# Side-chain changes in a nanobody directed at a head-to-tail stopper

The target was the head-to-tail stopper from Actinomycetaceae.

Target sequence: MMDDWRVPVTRIRTADAGVDQYGEPIPGAEAQETLPAGMFAPGASSEPVTPGAAPVITSPTVYWPGQWPDVIASDVLLIAGVRYQVEGDPARWPMGLVATLRAVTEASQ

Starting nanobody, numbered sequentially along the chain: QLQLVESGGGLVQAGGSMRLSCAASRNIATLTMGWHRQAPGKQRELVAKIISSYINYADSVKGRFTISRDNTKNTVYLQMNSLKVEDTAVYYCAAFDFADFREYWGQGTQVTVSS

Backbone model:
């Protein structure tokens, strides 16, 4: 039953490529890794209940019951076609891992 | 809490089409929703699920069934095309509410496909 509610999750992590001979940062390669499927609560992107009111804002969250995939605060998660920045260090509980997320805004372009 | 009411089931000839509807008692935008079915003598199986923009189907229905939702009507649909006798089952609407960590189920609607 619980497995029916999971979604695929892909971790996008930028490698630390260090600096060149001039001390300038070398752009790191993005590496994708398939994580175990997780239980995803989408953020509140729904229409406001009251016309003209501000949208209801809740943070998107992914849970892995009984699993602790390797996820850190610098990671981006691809879930349901949307990129999510991991917000802070994921919570490591005895019952599993919880990551709070923020949808990545297309700030450039 | 959350109530789910299915409609649209009935008798249909093989090769035919049918659309099931699942009306929810409140906003469904943050819910994970799906359709399950149970044929006589078989275990209940997932048919389709929709989670935000992610959609997944059982292999046996891919290309024939389409799940969709209308958040303004708090309704999830299952469009079933090219129906086969083996699609005969009770179809259940189901939802998972992350806020209370609970599954919710409708009463089921019978779909019977005759040859």
């Amino acid at each position: 039953m619980m497995d029916d509610w999971r979604v695929p999750v892909t971790r996008i992590r930028t490698a630390d490529a260090g600096v060149d001979q001039y001390g300038e940062p070398i752009p790191g390669a993005e590496a994708q890794e398939t994580l175990p499927a997780g239980m995803f609560a989408p953020g509140a992107s729904s229409e406001p209940v009251t016309p003209g009111a501000a949208p209801v804002i809740t943070s998107p969250t992914v849970y892995w019951p009984g699993q602790w995939p390797d996820v850190i605060a610098s990671d981006v998660l691809l879930i349901a076609g949307v990129r999510y920045q991991v917000e802070g260090d994921p919570a490591r509980w005895p019952m599993g891992l919880v990551a709070t997320l923020r949808a990545v805004t297309e700030a450039s372009q | 809490q959350l109530q789910l009411v299915e409609s649209g089931g009935g008798l249909v000839q093989a090769g035919g089409s049918m659309r099931l509807s699942c009306a929810a008692s409140r906003n469904i935008a943050t819910l994970t929703m799906g359709w399950h079915r149970q044929a006589p003598g078989k275990q209940r199986e997932l048919v389709a699920k929709i989670i935000s923009s992610y959609i997944n189907y059982a292999d046996s229905v891919k290309g024939r069934f389409t799940i969709s939702r209308d958040n303004t009507k708090n309704t999830v649909y299952l469009q079933m095309n090219s129906l086969k006798v083996e699609d005969t089952a009770v179809y259940y609407c189901a939802a998972f509410d992350f806020a209370d960590f609970r599954e919710y189920w409708g009463q089921g609607t019978q779909v019977t496909v005759s040859s």

All structures and changes in binding described here were predicted by computation, and none was measured.

## The CDR3 and CDR1 surfaces

The first step, D100E/E103R, was predicted to weaken binding relative to the starting design. In the binder's CDR3, Glu103 had rested against target Trp5 and formed a hydrogen bond with it, whereas Asp100 had no lasting contact. The variant could not be placed on the target with confidence. Reversing the charge at position 103 seemed a likelier cause than lengthening an acidic side chain at position 100, but the two changes were not separated, and neither was kept.

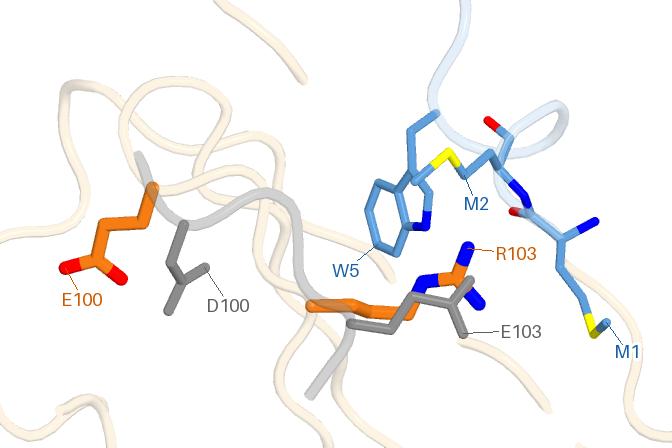
D100E/E103R beside target Met1, Met2 and Trp5, with old side chains in gray, new ones in orange and target residues in blue. Dashes in these pictures mark polar contacts in a single prediction; the text counts only contacts that most of the models share.

With G34Y, in CDR1, predicted affinity decreased. Binder Gly34 had only grazed target Trp5, and the tyrosine variant gave no reliable model of the complex. Because glycine has no side chain, an aromatic ring here may have required space that neither the interface nor the nanobody's own fold could supply. Glycine was retained.

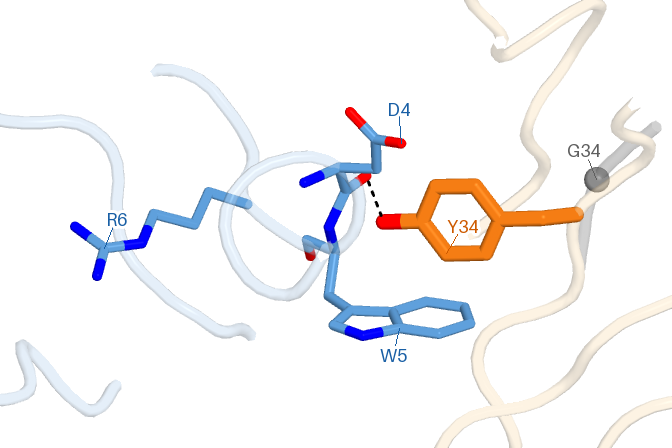
G34Y with target Asp4, Trp5 and Arg6.

A29S, also in CDR1, left predicted affinity about the same. Binder Ala29 had brushed target Ser46, and the serine that replaced it made no persistent contact. The added hydroxyl apparently found no partner at this edge of the interface, and the change was not adopted.

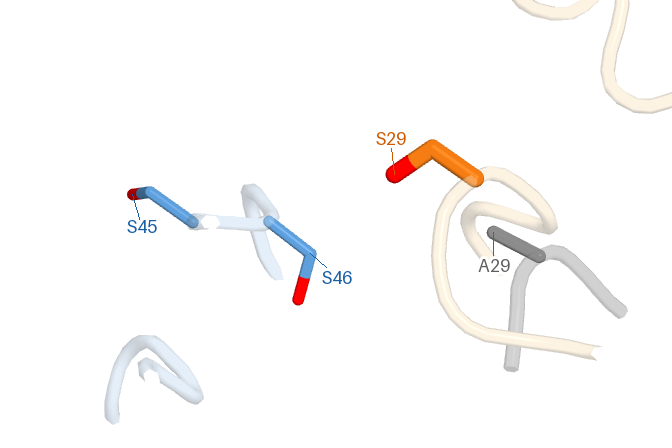
A29S near target Ser45 and Ser46.

The CDR3 change D100N produced neither a clear predicted gain nor a loss. Like the aspartate before it, binder Asn100 did not engage the target consistently, although binder Ile51 picked up a contact with target Phe40. The negative charge therefore seemed dispensable, which supported the suspicion that E103R had been the costly part of the first step. The starting sequence remained the best design so far.

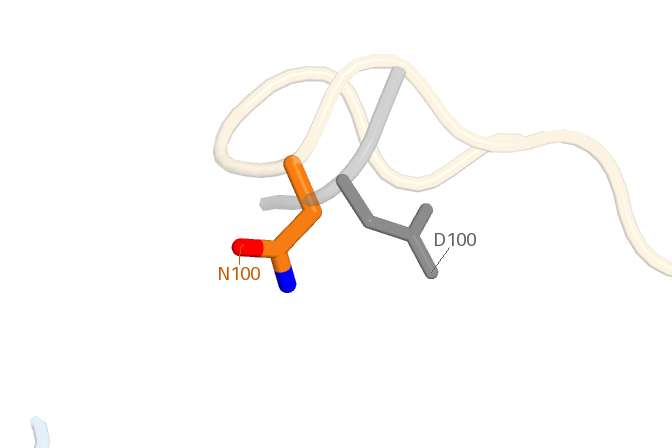
D100N, with no target residue near enough to be drawn.

A94S, at the base of CDR3, was predicted to strengthen binding and gave a new best design so far. Both alanine and serine lay against target Trp5, so the position kept its partner. The differences appeared elsewhere: binder Leu46 came to touch target Asp4, and binder Ile51 moved from target Val7 to Phe40 and Pro42. Serine adds a hydroxyl with little extra volume and may have subtly altered how the nanobody was seated. It showed no hydrogen bond to the target, however, and its own contacts did not explain the gain.

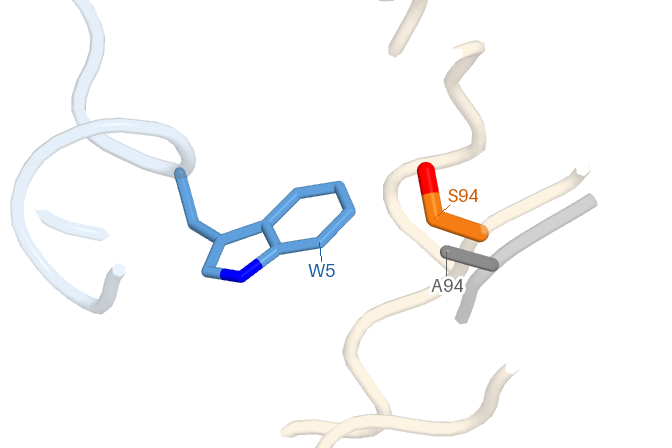
A94S beside target Trp5.

## The target's strands and N-terminal helix

Adding F98M/E103Q to the Ser94 design brought a predicted gain in affinity, and both CDR3 changes were carried forward. Binder Phe98 had covered target Met39, Ala41, Thr61, Val62 and Tyr63, a largely nonpolar patch on the strands. Met98 kept those partners and also reached target Phe40, perhaps because a flexible chain followed the surface better than a rigid ring.

In the same step, binder Gln103 preserved the packing and hydrogen bond that glutamate had made with target Trp5, while adding a contact with target Met2. A neutral amide would plausibly sit more easily than a carboxylate beside these hydrophobic helix residues. Binder Ser52 meanwhile drew away from target Pro42. The improvement could not be assigned to either change alone.

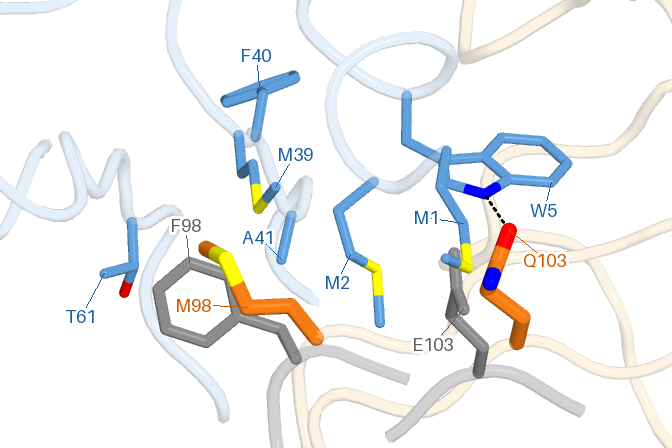
F98M/E103Q with target Met1, Met2, Trp5, Met39, Phe40, Ala41 and Thr61.

Predicted affinity was essentially unchanged by S52M/Q103M, and the pair was set aside. In CDR2, binder Ser52 had only skimmed target Phe40, Pro42 and Ala80, whereas Met52 settled against them and against Val82. Binder Met103 touched target Met1, Met2 and Trp5 but gave up the hydrogen bond to Trp5. Binder Met98 also lost target Val62, and binder Phe101 lost target Met39. The new packing may have offset these losses, or neither change may have mattered much.

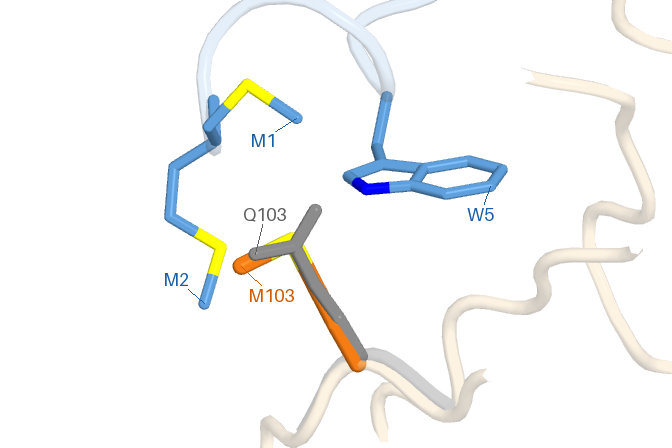
Q103M beside target Met1, Met2 and Trp5.

F96R caused a large predicted loss of affinity and was rejected. From its place in CDR3, binder Phe96 had bridged Met2 and Trp5 of the target's helix and Met39 of a target strand. Methionine and tryptophan make good neighbours for an aromatic ring, whereas arginine would bring a charged group that is costly to remove from water. That mismatch was a reasonable explanation, although no dependable bound arrangement emerged for the variant.

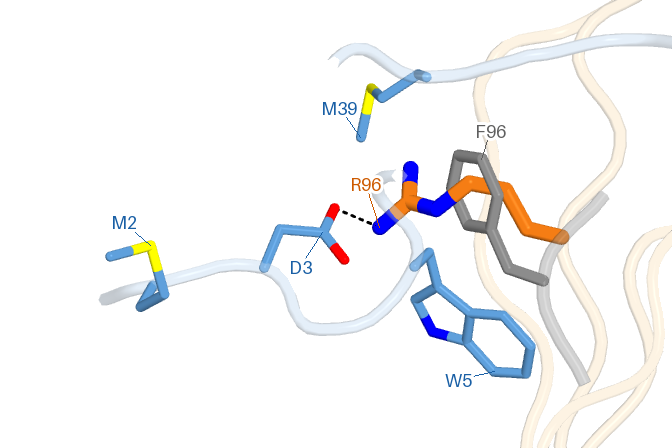
F96R with target Met2, Asp3, Trp5 and Met39.

G34L/F96K was predicted to weaken binding greatly, so the best design so far stood. The step removed the binder's Phe96 ring from target Met2, Trp5 and Met39 and enlarged binder Gly34 next to target Trp5. The resulting complex was too uncertain for its contacts to be read. Each change echoed an earlier unfavorable one, with a positive charge at position 96 and bulk at position 34, but their shares of the loss were unknown.

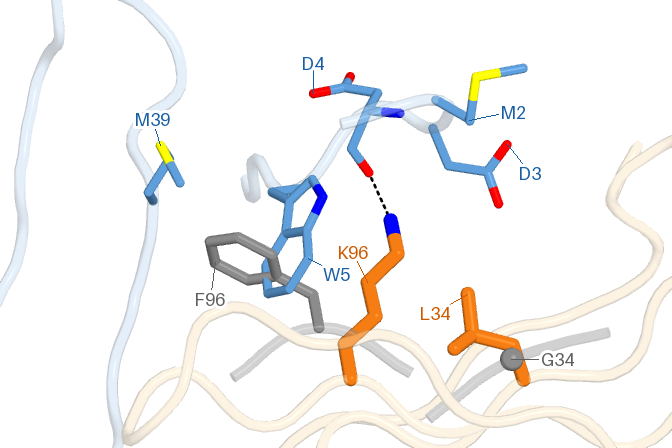
G34L/F96K with target Met2, Asp3, Asp4, Trp5 and Met39.

After T32W, in CDR1, predicted affinity decreased sharply. Binder Thr32 had leaned on target Trp5 alone, while Trp32 extended to target Met39, Phe40 and Ala41 and hydrogen-bonded to the Phe40 backbone. The surrounding contacts were rearranged. Binder His36 lost target Trp5, binder Ile51 left target Phe40 and Pro42 for Trp5, and binder Lys49 and Ser52 gained target Trp5 and Pro42, respectively. The large indole may have made its own contacts at the expense of a better fit among its neighbours. Threonine was kept, despite having fewer partners.

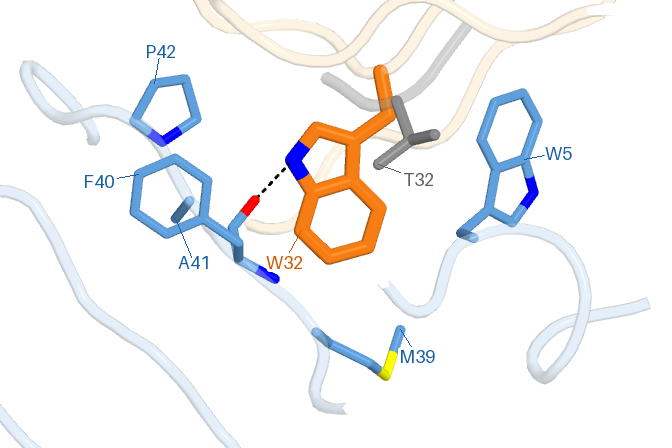
T32W among target Trp5, Met39, Phe40, Ala41 and Pro42.

The CDR3 change F101M made little difference to predicted binding and was not taken up. Binder Phe101 had contacted target Met2, Met39 and Tyr63, of which Met101 kept only Tyr63, and binder Met98 lost its own contact with that tyrosine. The contacts did not explain why this thinning cost so little, but the position evidently tolerated a nonaromatic hydrophobic residue.

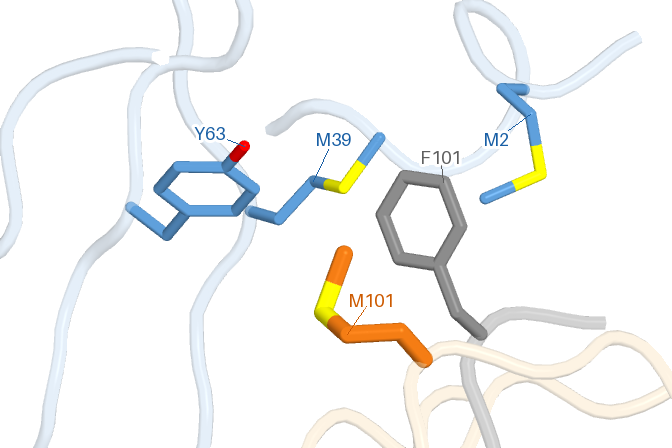
F101M with target Met2, Met39 and Tyr63.

S53G/M98F led to a predicted loss of affinity, and both changes were discarded. In CDR2, binder Ser53 had formed a hydrogen bond with the backbone of target Ala80, which Gly53 scarcely reached. Restoring phenylalanine at binder position 98 maintained contact with target Met39, Ala41, Thr61 and Tyr63 but gave up Phe40 and Val62. Either the missing hydrogen bond or the reduced coverage of the strands could have been responsible.

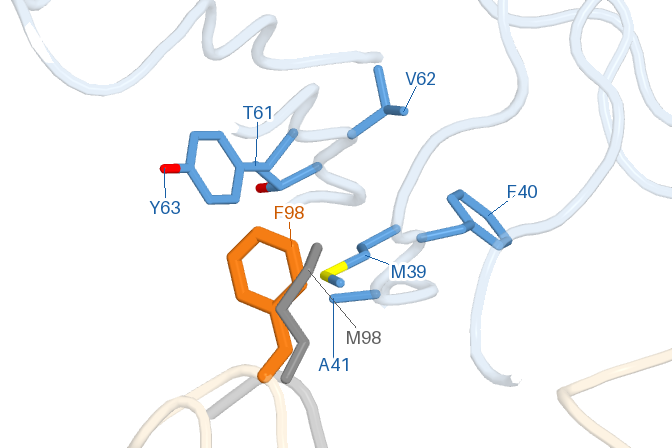
M98F against target Met39, Phe40, Ala41, Thr61, Val62 and Tyr63.

Predicted affinity increased with M98L, which joined Ser94 and Gln103 in the best design so far. Binder Leu98 lay against target Met39, Phe40, Ala41, Thr61 and Tyr63, dropping only methionine's contact with Val62. As this was a single change, the gain belonged to leucine, although broader contact could not account for it. Leucine is branched and has fewer rotatable bonds than methionine, so it may have fitted the patch more snugly or given up less freedom on binding.

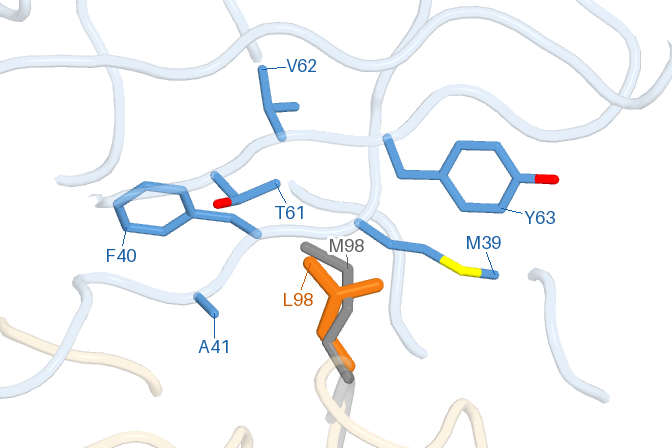
M98L against target Met39, Phe40, Ala41, Thr61, Val62 and Tyr63.

## The CDR2 edge and the surroundings of target Trp5

Y54M/A95R was predicted to weaken binding substantially and was not retained. In CDR2, binder Tyr54 had spanned the target loop residues Val7, Pro8 and Ala80. Met54 lost the proline, a residue that often stacks well against aromatic rings. At binder position 95 in CDR3, alanine and arginine alike made only glancing contact with target Trp5.

Further away, binder Ser53 lost its hydrogen bond to target Ala80, and binder Leu98 and Phe101 parted from target Phe40 and Met2, respectively. New contacts from binder Thr30 to target Ala44 and from binder Gln103 to target Met1 did not compensate. These scattered effects suggested a shift of the whole interface, which either change might have caused.

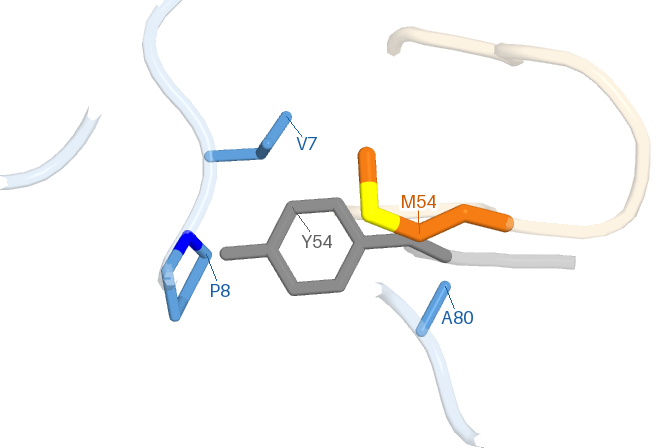
Y54M beside target Val7, Pro8 and Ala80.

A large predicted loss of affinity followed G34I/I51M, leaving the best design so far unaltered. Binder Ile34 pressed against target Asp4 and Trp5, where glycine had hardly made contact, and in CDR2 Met51 added target Val7 to the Phe40 and Pro42 contacts of Ile51. However, binder His36 separated from target Trp5, binder Phe101 from target Met39, and binder Gln103 from target Met2. Crowding at position 34 would fit the results with tyrosine and leucine there, although a contribution from I51M could not be excluded.

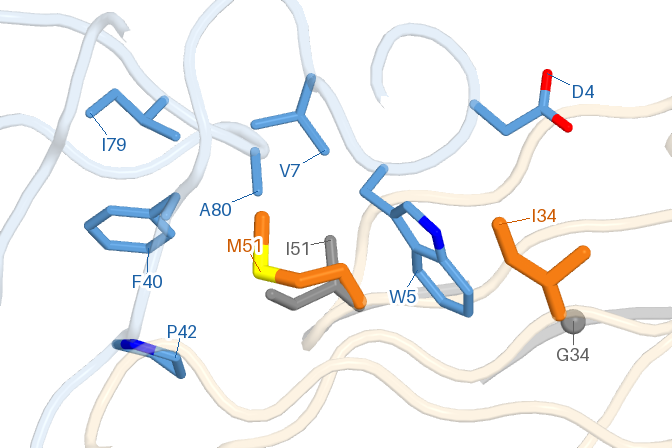
G34I/I51M with target Asp4, Trp5, Val7, Phe40, Pro42, Ile79 and Ala80.

Q103Y decreased predicted affinity markedly, and glutamine was kept. Binder Tyr103 still touched target Trp5 but lacked both the hydrogen bond to it and the contact with target Met2. Binder Phe96 and Phe101 also lost Met2, and binder Leu98 lost target Phe40, while binder Ser52 regained target Pro42. The missing hydrogen bond was probably not the whole cause, since the variant containing Met103 had lacked it without a net penalty. More likely, the rigid ring disturbed the packing of CDR3 around target Met2.

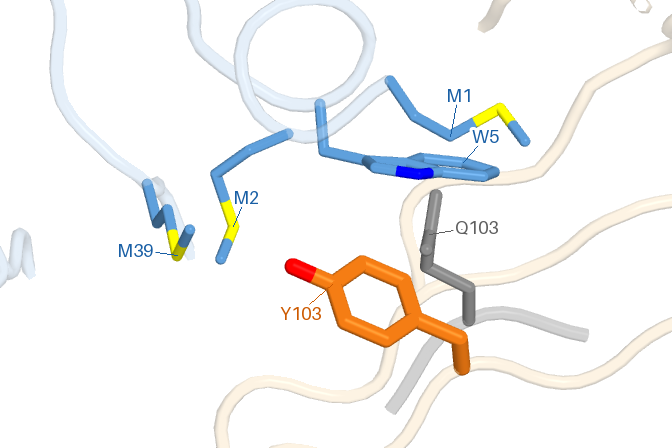
Q103Y with target Met1, Met2, Trp5 and Met39.

S94V was predicted to weaken binding severely and was rejected. Binder Val94 lay against target Trp5 just as serine had, and the only new contact was between binder Lys49 and target Asp4, so the contacts offered no clear explanation. Given that alanine had been accommodated and serine preferred, valine's branched side chain may have been too wide for this site, and the loss of the hydroxyl may have added to the cost.

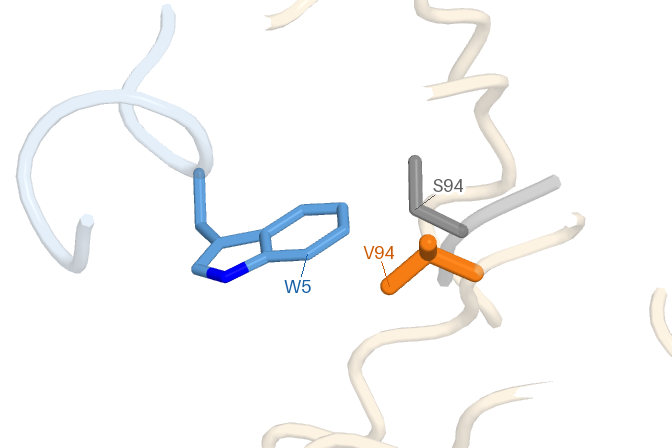
S94V beside target Trp5.

## The interface as a whole

The best design overall carried A94S/F98L/E103Q. Its predicted affinity was far higher than that of the starting nanobody, and its interface was modelled with confidence.

Final sequence: QLQLVESGGGLVQAGGSMRLSCAASRNIATLTMGWHRQAPGKQRELVAKIISSYINYADSVKGRFTISRDNTKNTVYLQMNSLKVEDTAVYYCSAFDLADFRQYWGQGTQVTVSS

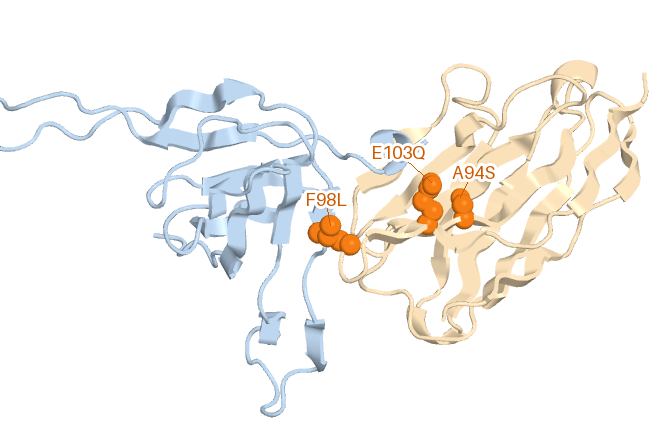
The final complex, with the target in pale blue, the binder in pale orange and the side chains changed by A94S/F98L/E103Q as orange spheres.

The predictions favored a binder that surrounded target Trp5 without crowding it. Binder Thr32, His36, Ser94, Phe96 and Gln103 lined this site, with Phe96 also joining target Met2 to Met39. The preferred combination was a small hydroxyl-bearing residue at binder position 94, an aromatic ring at 96 and glycine at 34. A neutral amide suited position 103, although its benefit was never isolated. On the target's strands, a hydrophobic side chain at binder position 98 covered the patch around Met39, Ala41 and Tyr63, and leucine fared best of those tried.

Around this core, the favored design kept hydrogen bonds from binder His36 to target Asp4, from binder Lys49 to the target backbone at Asp4 and Arg6, and from binder Ser53 to the target backbone at Ala80. Binder Ile51 supplied nonpolar packing against target Phe40 and Pro42, as did binder Tyr54 against target Val7, Pro8 and Ala80. Binder positions 29, 100 and 101 tolerated the mild changes tested singly. The predictions argued against a positive charge at 96, and less certainly at 95 and 103, and against tryptophan at 32, bulk at 34, valine at 94 and tyrosine at 103. Near target Trp5, they favored a close fit over larger side chains, even when those reached more of the target.